The starting design was a 65-residue minibinder with two helices, set against a ubiquinol-cytochrome c chaperone domain-containing protein from Rhodospirillales.

Target sequence: MFSRLFKRTSHERTVAGLYGRIVAQARETGFFAVANVPDTVEGRFELVALHAWLVMRRLRDQGPEAAAFNQALFDFMFADMDLNLRELGVSDMKVGEKVKDLASHFYGRINAYEGAMKPDAAPDALAQALDRNLYGSTLPDPADVATMEAYVRAQAAALDSFPPARLLAERWPSPRLQARHTRNSQE

Starting binder: MSEEEIERLVEEEAEKQSARTAEKMIERFKRKGSKEPTEEQLKEILDRLYLIKALAWFWVLEKLR

Structure prediction before any mutation:
């Protein structure tokens, strides 16, 4: 009985650990300080969605166990939001509506990035998705969008080389954000 | 804090953020050559304002912790 109970919570702890690593990376200050993503609740939501998509993308098509973890990760995110709203005192009916609305927005972000990375997507599709999602409510320098596109492509490549089973237990390599500040010396 | 007090704070935050966001999105569309927002651009604004409203509950939650 004890080991059976521990086994069930082990799956939940694995998903929680994965989510925690996604959020921790999405909150790194470089996105706000170097790439000028808005440091707001909205900007933080967009960065979590972007990083969750990168992980889910890596686990897609890696077999039924990986697909189950992608579903469990999605479910965990919105169960956590549901719990936080209930602790705030939001009624059962209002909580469901709010969580459904956020899930719809989150799914829209994942679909936009997934579409932008298809082989038949336009060459600038990822840049357009990042511009709309991360910077849609601001006036970014085009260099900011380019910085994030380079980061996303580098992160996707690093994840592609990282064993999927290790994603569930370990931090994956994350590229550093690089602004073009050192190139000013060339002129 | 009562549910009514929390809803008031959420509405105040949502109104504040919505006004800032709408102004910035309209300016962003003008810089991209739109004399006035298209129907598609208006839908983008409304979708973003709806997201802000949903997220304002979590913003208030962070303030109350």
């Amino acid at each position: 009985m004890f080991s059976r109970l521990f086994k069930r919570t082990s799956h939940e702890r694995t998903v929680a650990g994965l989510y925690g690593r996604i959020v921790a990376q999405a909150r790194e200050t470089g996105f706000f300080a170097v790439a000028n993503v808005p440091d707001t609740v909205e900007g933080r939501f967009e960065l979590v969605a972007l990083h969750a998509w990168l992980v889910m993308r890596r686990l897609r098509d890696q077999g039924p166990e990986a697909a189950a973890f992608n579903q469990a990760l999605f479910d965990f995110m919105f169960a956590d939001m549901d719990l936080n709203l209930r602790e705030l005192g939001v009624s059962d009916m209002k909580v469901g509506e709010k969580v459904k609305d956020l899930a719809s927005h989150f799914y829209g972000r994942i679909n936009a990035y997934e579409g932008a990375m298809k082989p038949d997507a336009a060459p600038d599709a990822l840049a357009q998705a990042l511009d709309r999602n991360l910077y849609g409510s601001t006036l970014p320098d085009p260099a900011d969008v380019a910085t994030m596109e380079a980061y996303v492509r580098a992160q996707a490549a690093a994840l592609d080389s990282f064993p999927p089973a290790r994603l569930l237990a370990e931090r994956w390599p994350s590229p550093r954000l690089q602004a073009r500040h050192t190139r000013n010396s060339q002129e | 804090m009562s549910e009514e007090e929390i809803e008031r704070l959420v509405e105040e935050e949502a109104e504040k953020q919505s006004a800032r966001t709408a102004e910035k999105m309209i300016e962003r569309f003008k810089r991209k050559g739109s004399k006035e927002p298209t129907e598609e651009q208006l839908k983008e604004i409304l979708d973003r304002l709806y997201l802000i409203k949903a997220l304002a509950w979590f913003w208030v939650l962070e303030k109350l912790r």

All structures and effects described here were computed, and none was confirmed by experiment.

The binder's second helix laid Leu51, Ala54, Leu55, Trp57, Phe58, Trp59 and Leu61 across a largely nonpolar target surface that included Val41, Phe45, Met81, Leu85, Leu88 and Leu102. On the same helix, Arg48 formed salt bridges with target Glu42 and Glu46. The first helix reached target Lys94 through Glu3 and Glu7, and target Asp131 and the following loop through Arg28 and its neighbors. This design was the initial baseline.

R28K/W59Y was predicted to stabilize the complex and became the baseline. Like the arginine, binder Lys28 paired with target Asp131 and hydrogen-bonded to the backbone of Asp131, Tyr135 and Thr138, while its packing shifted from Gly136 to Thr138. Binder Tyr59 rested on target Val41, as the tryptophan had. Such similar contacts did not explain the gain.

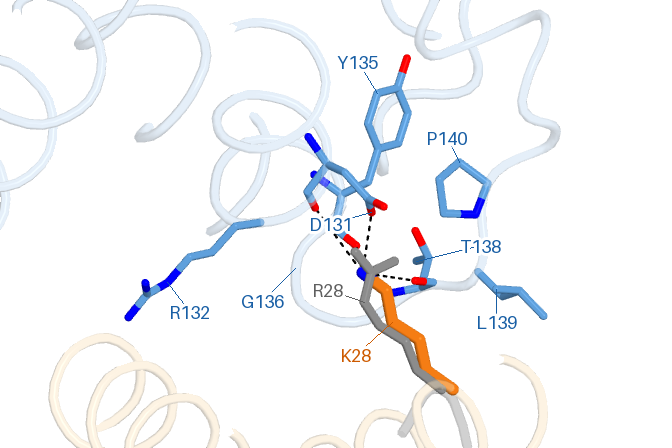
R28K near target Asp131, Tyr135, Thr138 and Leu139, with the old side chain gray, the new one orange and target residues blue. These views use one predicted model apiece and draw its polar contacts as dashes; the description keeps to bonds found in a majority of the models.

With E7A/R31V/I52R/F58A, predicted affinity decreased sharply. No reliable bound structure emerged, so only the old contacts offered clues. Binder Glu7 had paired with target Lys94, Arg31 had lain against target Leu139, and Phe58 against target Leu85. Removing the aromatic ring may have hollowed out the nonpolar interface, although its effect was not isolated.

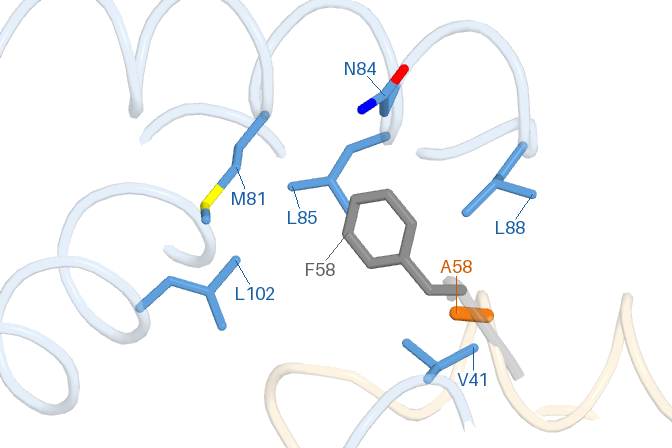
F58A among target Val41, Met81, Leu85 and Leu102.

E44Q/Y50S increased predicted affinity and was carried forward. Binder Gln44 stayed against target Arg132 despite losing its charge. Binder Tyr50 had only grazed target His105, whereas Ser50 hydrogen-bonded to it. The shorter side chain plausibly put its hydroxyl at a better distance from the histidine.

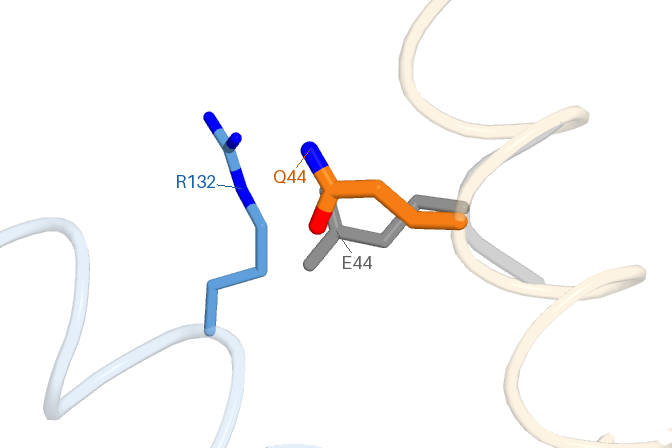
E44Q beside target Arg132.

E7A/Q44A/D47T/L51G was predicted to destabilize the complex greatly, and the binder could not be placed with confidence. Its Leu51 had packed against target Phe45 and His105. Glycine offers no side chain for such packing and tends to loosen a helix, making it a likely contributor. The alanines also removed side chains that had met target Lys94 and Arg132.

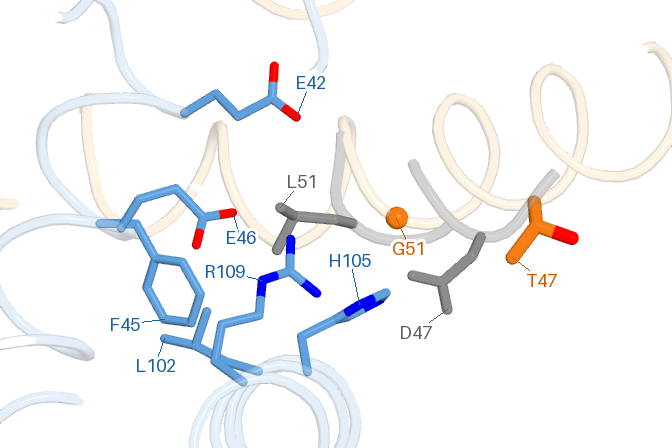
L51G and D47T near target Phe45, His105 and Arg109.

For E7Y/R48H/I52H/F58L, predicted affinity fell steeply. Both new histidines hydrogen-bonded to target Glu42, but the salt bridges from binder Arg48 to target Glu42 and Glu46 were gone. Histidine is shorter and mostly neutral, so it probably suited this acidic patch less well. Binder Leu58 also lost the phenylalanine's contacts with target Leu85 and Leu102, and binder Tyr7 traded a salt bridge for a hydrogen bond to target Ser91.

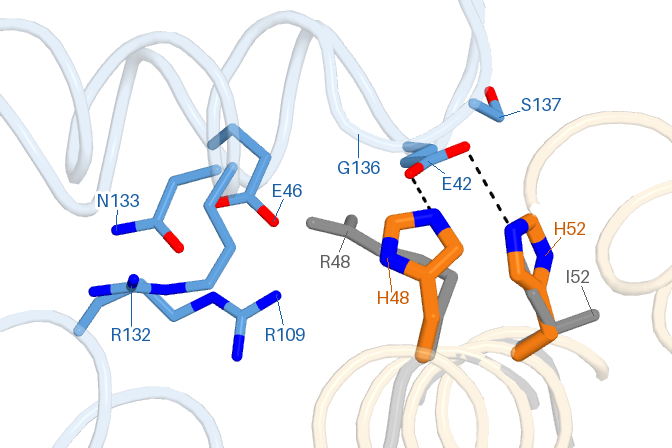
R48H and I52H near target Glu42, Glu46 and Gly136.

R31E/L51V/L55V/E62H brought a large decrease in predicted affinity and left the binding arrangement uncertain. The two binder leucines had together covered target Val41, Glu42, Phe45, Leu102 and His105. Valine reaches less far and is less comfortable in a helix, which may have weakened this central packing. The mutant also gave up binder Glu62, the salt-bridge partner of target Arg44.

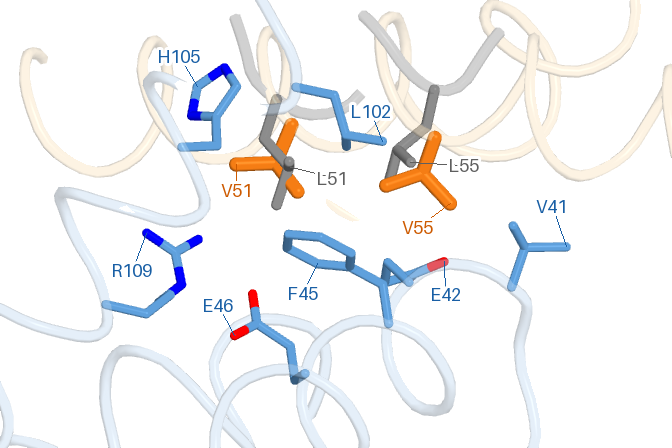
L55V and L51V near target Val41, Phe45, Leu102 and His105.

E7D/I52V was predicted to stabilize the complex, giving a new baseline. Binder Asp7 lost the salt bridge to target Lys94 but still touched it, and hydrogen-bonded to both the side chain and backbone of target Ser91. Nearby, binder Ile6 gained contacts with target Gly89 and Val90, while binder Val52 remained against target Glu42. The pair may have let the first helix settle closer to the target loop bearing Ser91.

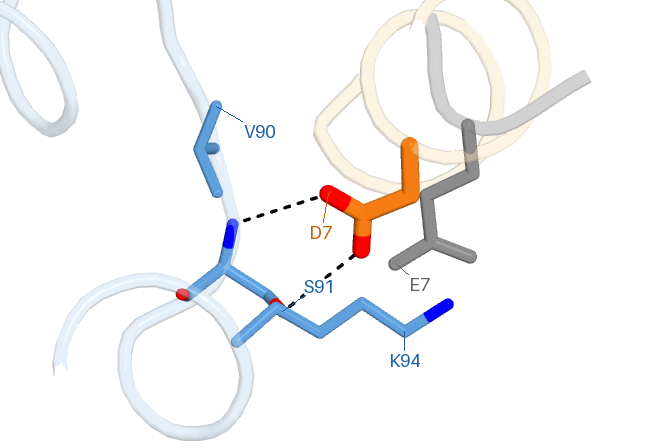
E7D beside target Val90, Ser91 and Lys94.

E3T/K32Y left predicted affinity about the same and was not kept. Binder Thr3 only brushed target Ser91, where the glutamate had packed. Binder Tyr32 replaced a salt bridge to target Asp131 with a hydrogen bond and packing, and retained target Leu139 as a neighbor. A positive charge there seemed dispensable.

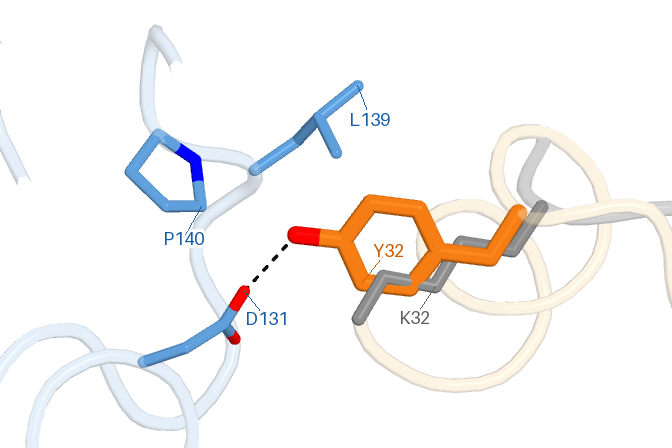
K32Y near target Asp131, Leu139 and Pro140.

For M25L/D47L, predicted affinity decreased. Binder Met25 had rested on target Ser137, whereas the branched Leu25 scarcely reached that loop, and binder Lys28 lost its hydrogen bond to the backbone of target Gly136. Binder Leu47 gained packing against target His105. A looser hold on the loop may have outweighed that gain.

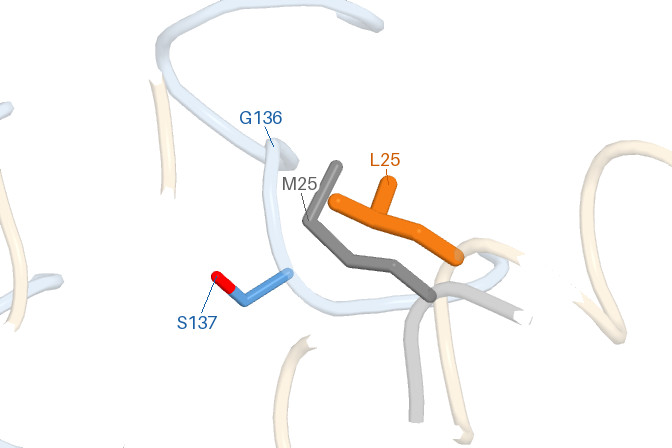
M25L beside target Gly136 and Ser137.

L61M/R65Q made no appreciable difference to predicted affinity, and the baseline stood. Binder Met61 lay against target Leu88 just as the leucine had, suggesting that either nonpolar side chain could serve. Position 65, at the binder's end, made no lasting contact with the target as arginine or glutamine.

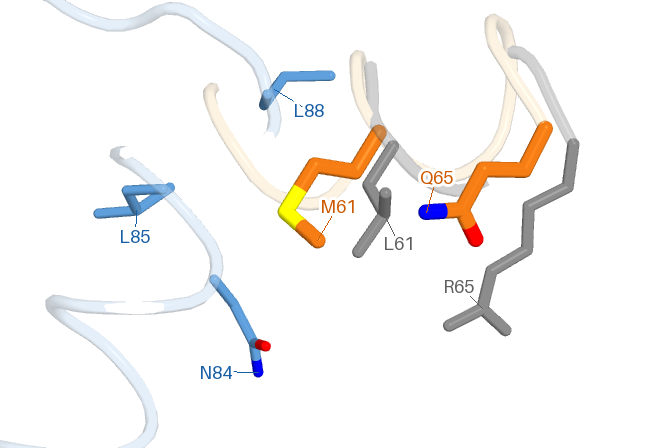
L61M and R65Q with target Asn84, Leu85 and Leu88.

D47A/R48V was predicted to destabilize the complex severely. Binder position 47 hardly met target His105 before or after, which pointed to the arginine as the likelier cause. Binder Val48 touched target Ser137 but could replace neither the salt bridges to Glu42 and Glu46 nor the hydrogen bond to the Asn133 backbone. As with histidine, the acidic patch lost a charged partner.

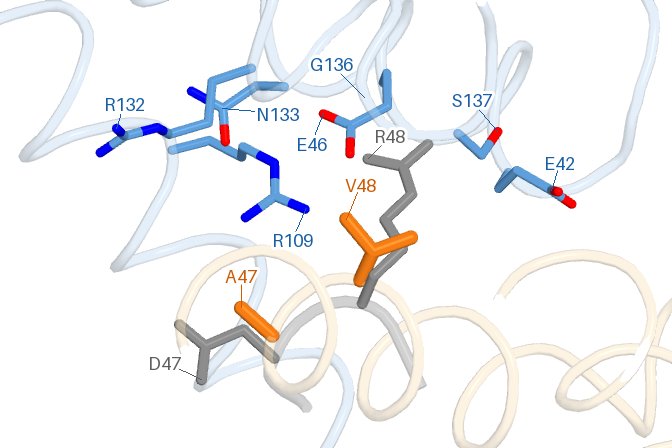
R48V and D47A near target Glu42, Glu46, Asn133 and Ser137.

M25D/Y59Q lowered predicted affinity greatly and yielded no dependable model of the complex. Binder Met25 had packed against target Ser137, and binder Tyr59 against target Val41. A short, charged aspartate and a polar glutamine were probably poor substitutes for that packing, though their effects could not be separated.

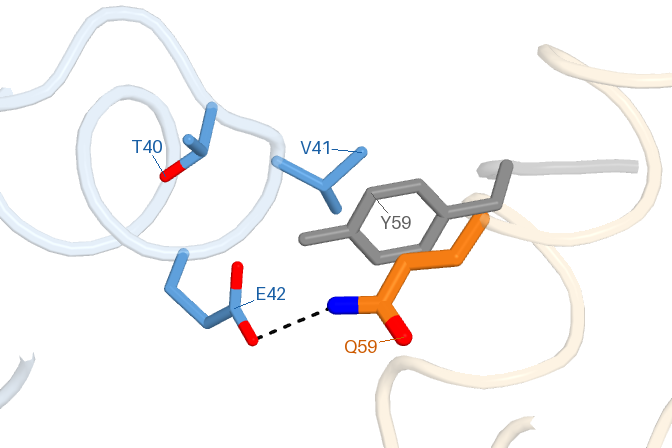
Y59Q beside target Thr40, Val41 and Glu42.

S50Y/Y59F was predicted to destabilize the complex. Binder Phe59 kept the contact with target Val41, but restoring tyrosine at binder position 50 removed the hydrogen bond to target His105. This agreed with the earlier gain when serine arrived, although neither mutant changed position 50 alone.

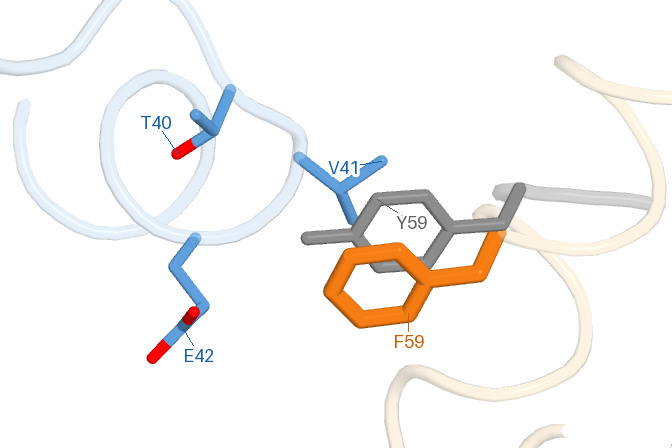
Y59F beside target Thr40, Val41 and Glu42.

With K28D/R48P/L51F/E62L, predicted affinity dropped steeply and the binder's placement became unreliable. The mutations removed the binder's salt-bridge partners for target Asp131, Glu42, Glu46 and Arg44. Binder Asp28 may also have repelled target Asp131, and Pro48 may have distorted the second helix. So many disruptions left the effect of the larger Phe51 unknown.

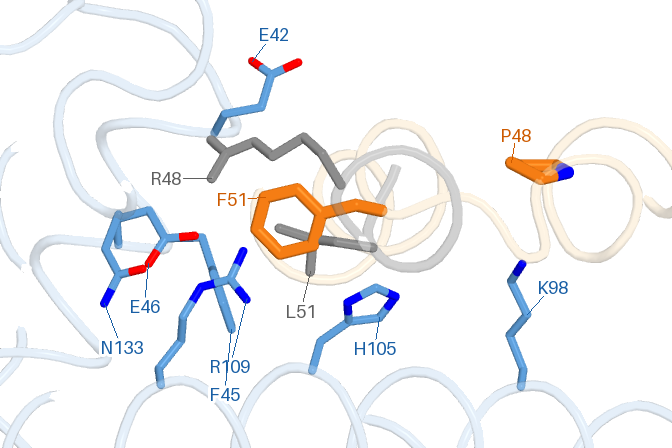
L51F and R48P near target Glu42, Phe45, Glu46 and His105.

D7N/Q44R/L51I/W57Y was predicted to destabilize the complex strongly. Binder Asn7 lost both hydrogen bonds to target Ser91. Binder Arg44 gained a salt bridge to target Asp131 but brought positive charge close to target Arg132. Both changes were plausible costs. Binder Ile51 kept the leucine's packing partners but not its backbone hydrogen bond to target His105, while binder Tyr57 stayed on target Leu85 and exchanged its other neighbors for Val90 and Lys98.

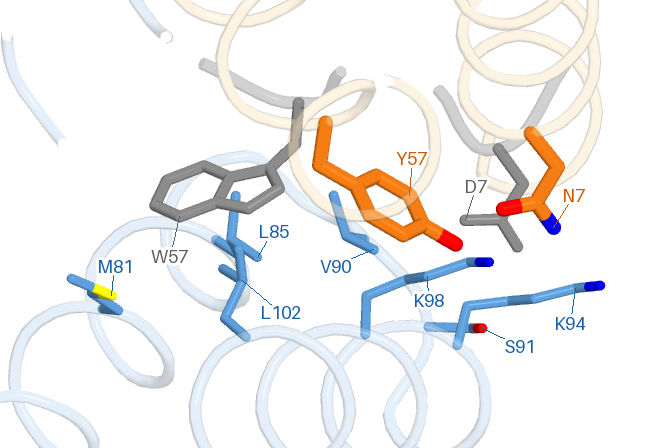
W57Y and D7N near target Leu85, Ser91, Lys94 and Lys98.

V10Y/K28L caused a large decrease in predicted affinity. Binder Tyr10 gained a hydrogen bond and packing with target Lys98. Binder Leu28 still lay against target Thr138 and Leu139, but without an amino group it lost the salt bridge to Asp131 and all the lysine's hydrogen bonds to the target backbone. Salt bridges from binder Lys32 to target Asp131 and binder Arg48 to target Glu42 also disappeared. Packing alone seemed insufficient to hold this loop.

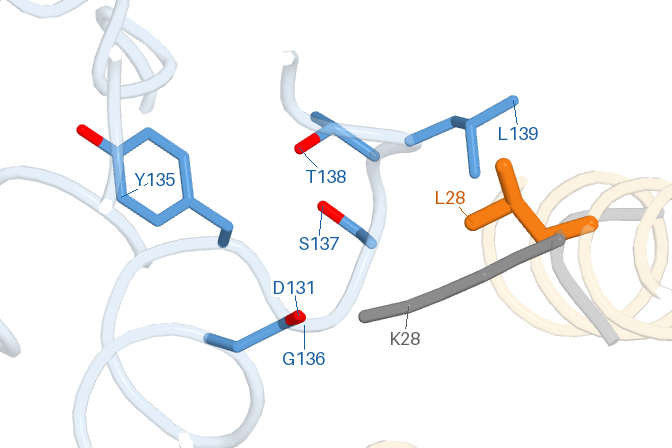
K28L near target Asp131, Tyr135, Gly136, Thr138 and Leu139.

S18T/K32Y/W57P/L61M increased predicted affinity and became the baseline. Binder Thr18 had no persistent target contact, and Tyr32 again hydrogen-bonded to target Asp131. Where binder Trp57 had touched target Met81, Asn84, Leu85 and Leu102, Pro57 met Leu85 and Lys98. Binder Met61 now reached target Asn84 as well as Leu88, and binder Phe58 regained target Leu85. K32Y and L61M had each appeared in a neutral mutant, so the proline may have helped by letting its neighbors repack. That explanation remained tentative, since proline usually strains a helix and was not tested alone.

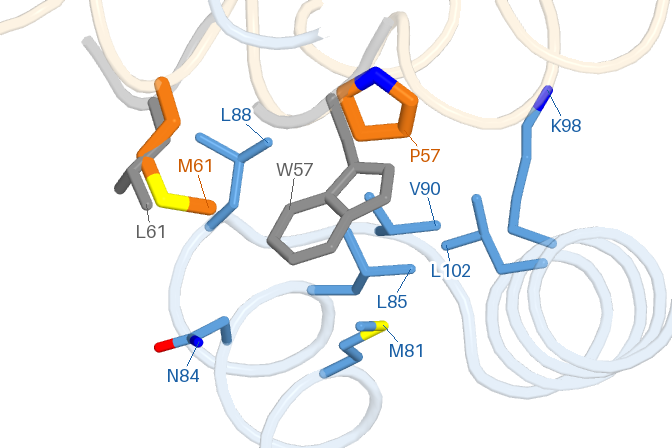
W57P and L61M among target Asn84, Leu85, Leu88 and Lys98.

This last mutant was the best design overall, with predicted affinity far above that of the start. It carried E7D/S18T/R28K/K32Y/E44Q/Y50S/I52V/W57P/W59Y/L61M, and its interface was modelled with confidence, although binder Asp7 no longer showed its hydrogen bonds to target Ser91.

Final binder: MSEEEIDRLVEEEAEKQTARTAEKMIEKFKRYGSKEPTEEQLKQILDRLSLVKALAPFYVMEKLR

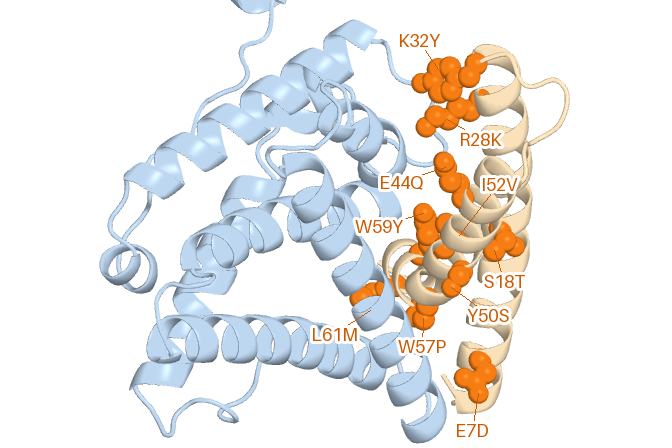
The whole final complex, with the target pale blue, the binder pale orange and side chains that differ from the start as orange spheres.

Taken together, the predictions favored a nonpolar helical face supported by two positive anchors: binder Arg48 against target Glu42 and Glu46, and binder Lys28 against target Asp131 and the backbone of the following loop. On the binder's nonpolar face, they favored leucines at 51 and 55, phenylalanine at 58, tyrosine at 59 and leucine or methionine at 61, while position 57 did not need a large ring. Around it, the better designs had serine at 50 for target His105, aspartate at 7 near target Ser91 and Lys94, and neutral glutamine at 44 beside target Arg132, and they retained Met25 and Glu62. Because every mutant combined mutations, these preferences remained inferences. The predictions argued most consistently against removing either positive anchor, shrinking the side chains at 51, 55 and 58, or trading nonpolar packing for polar residues.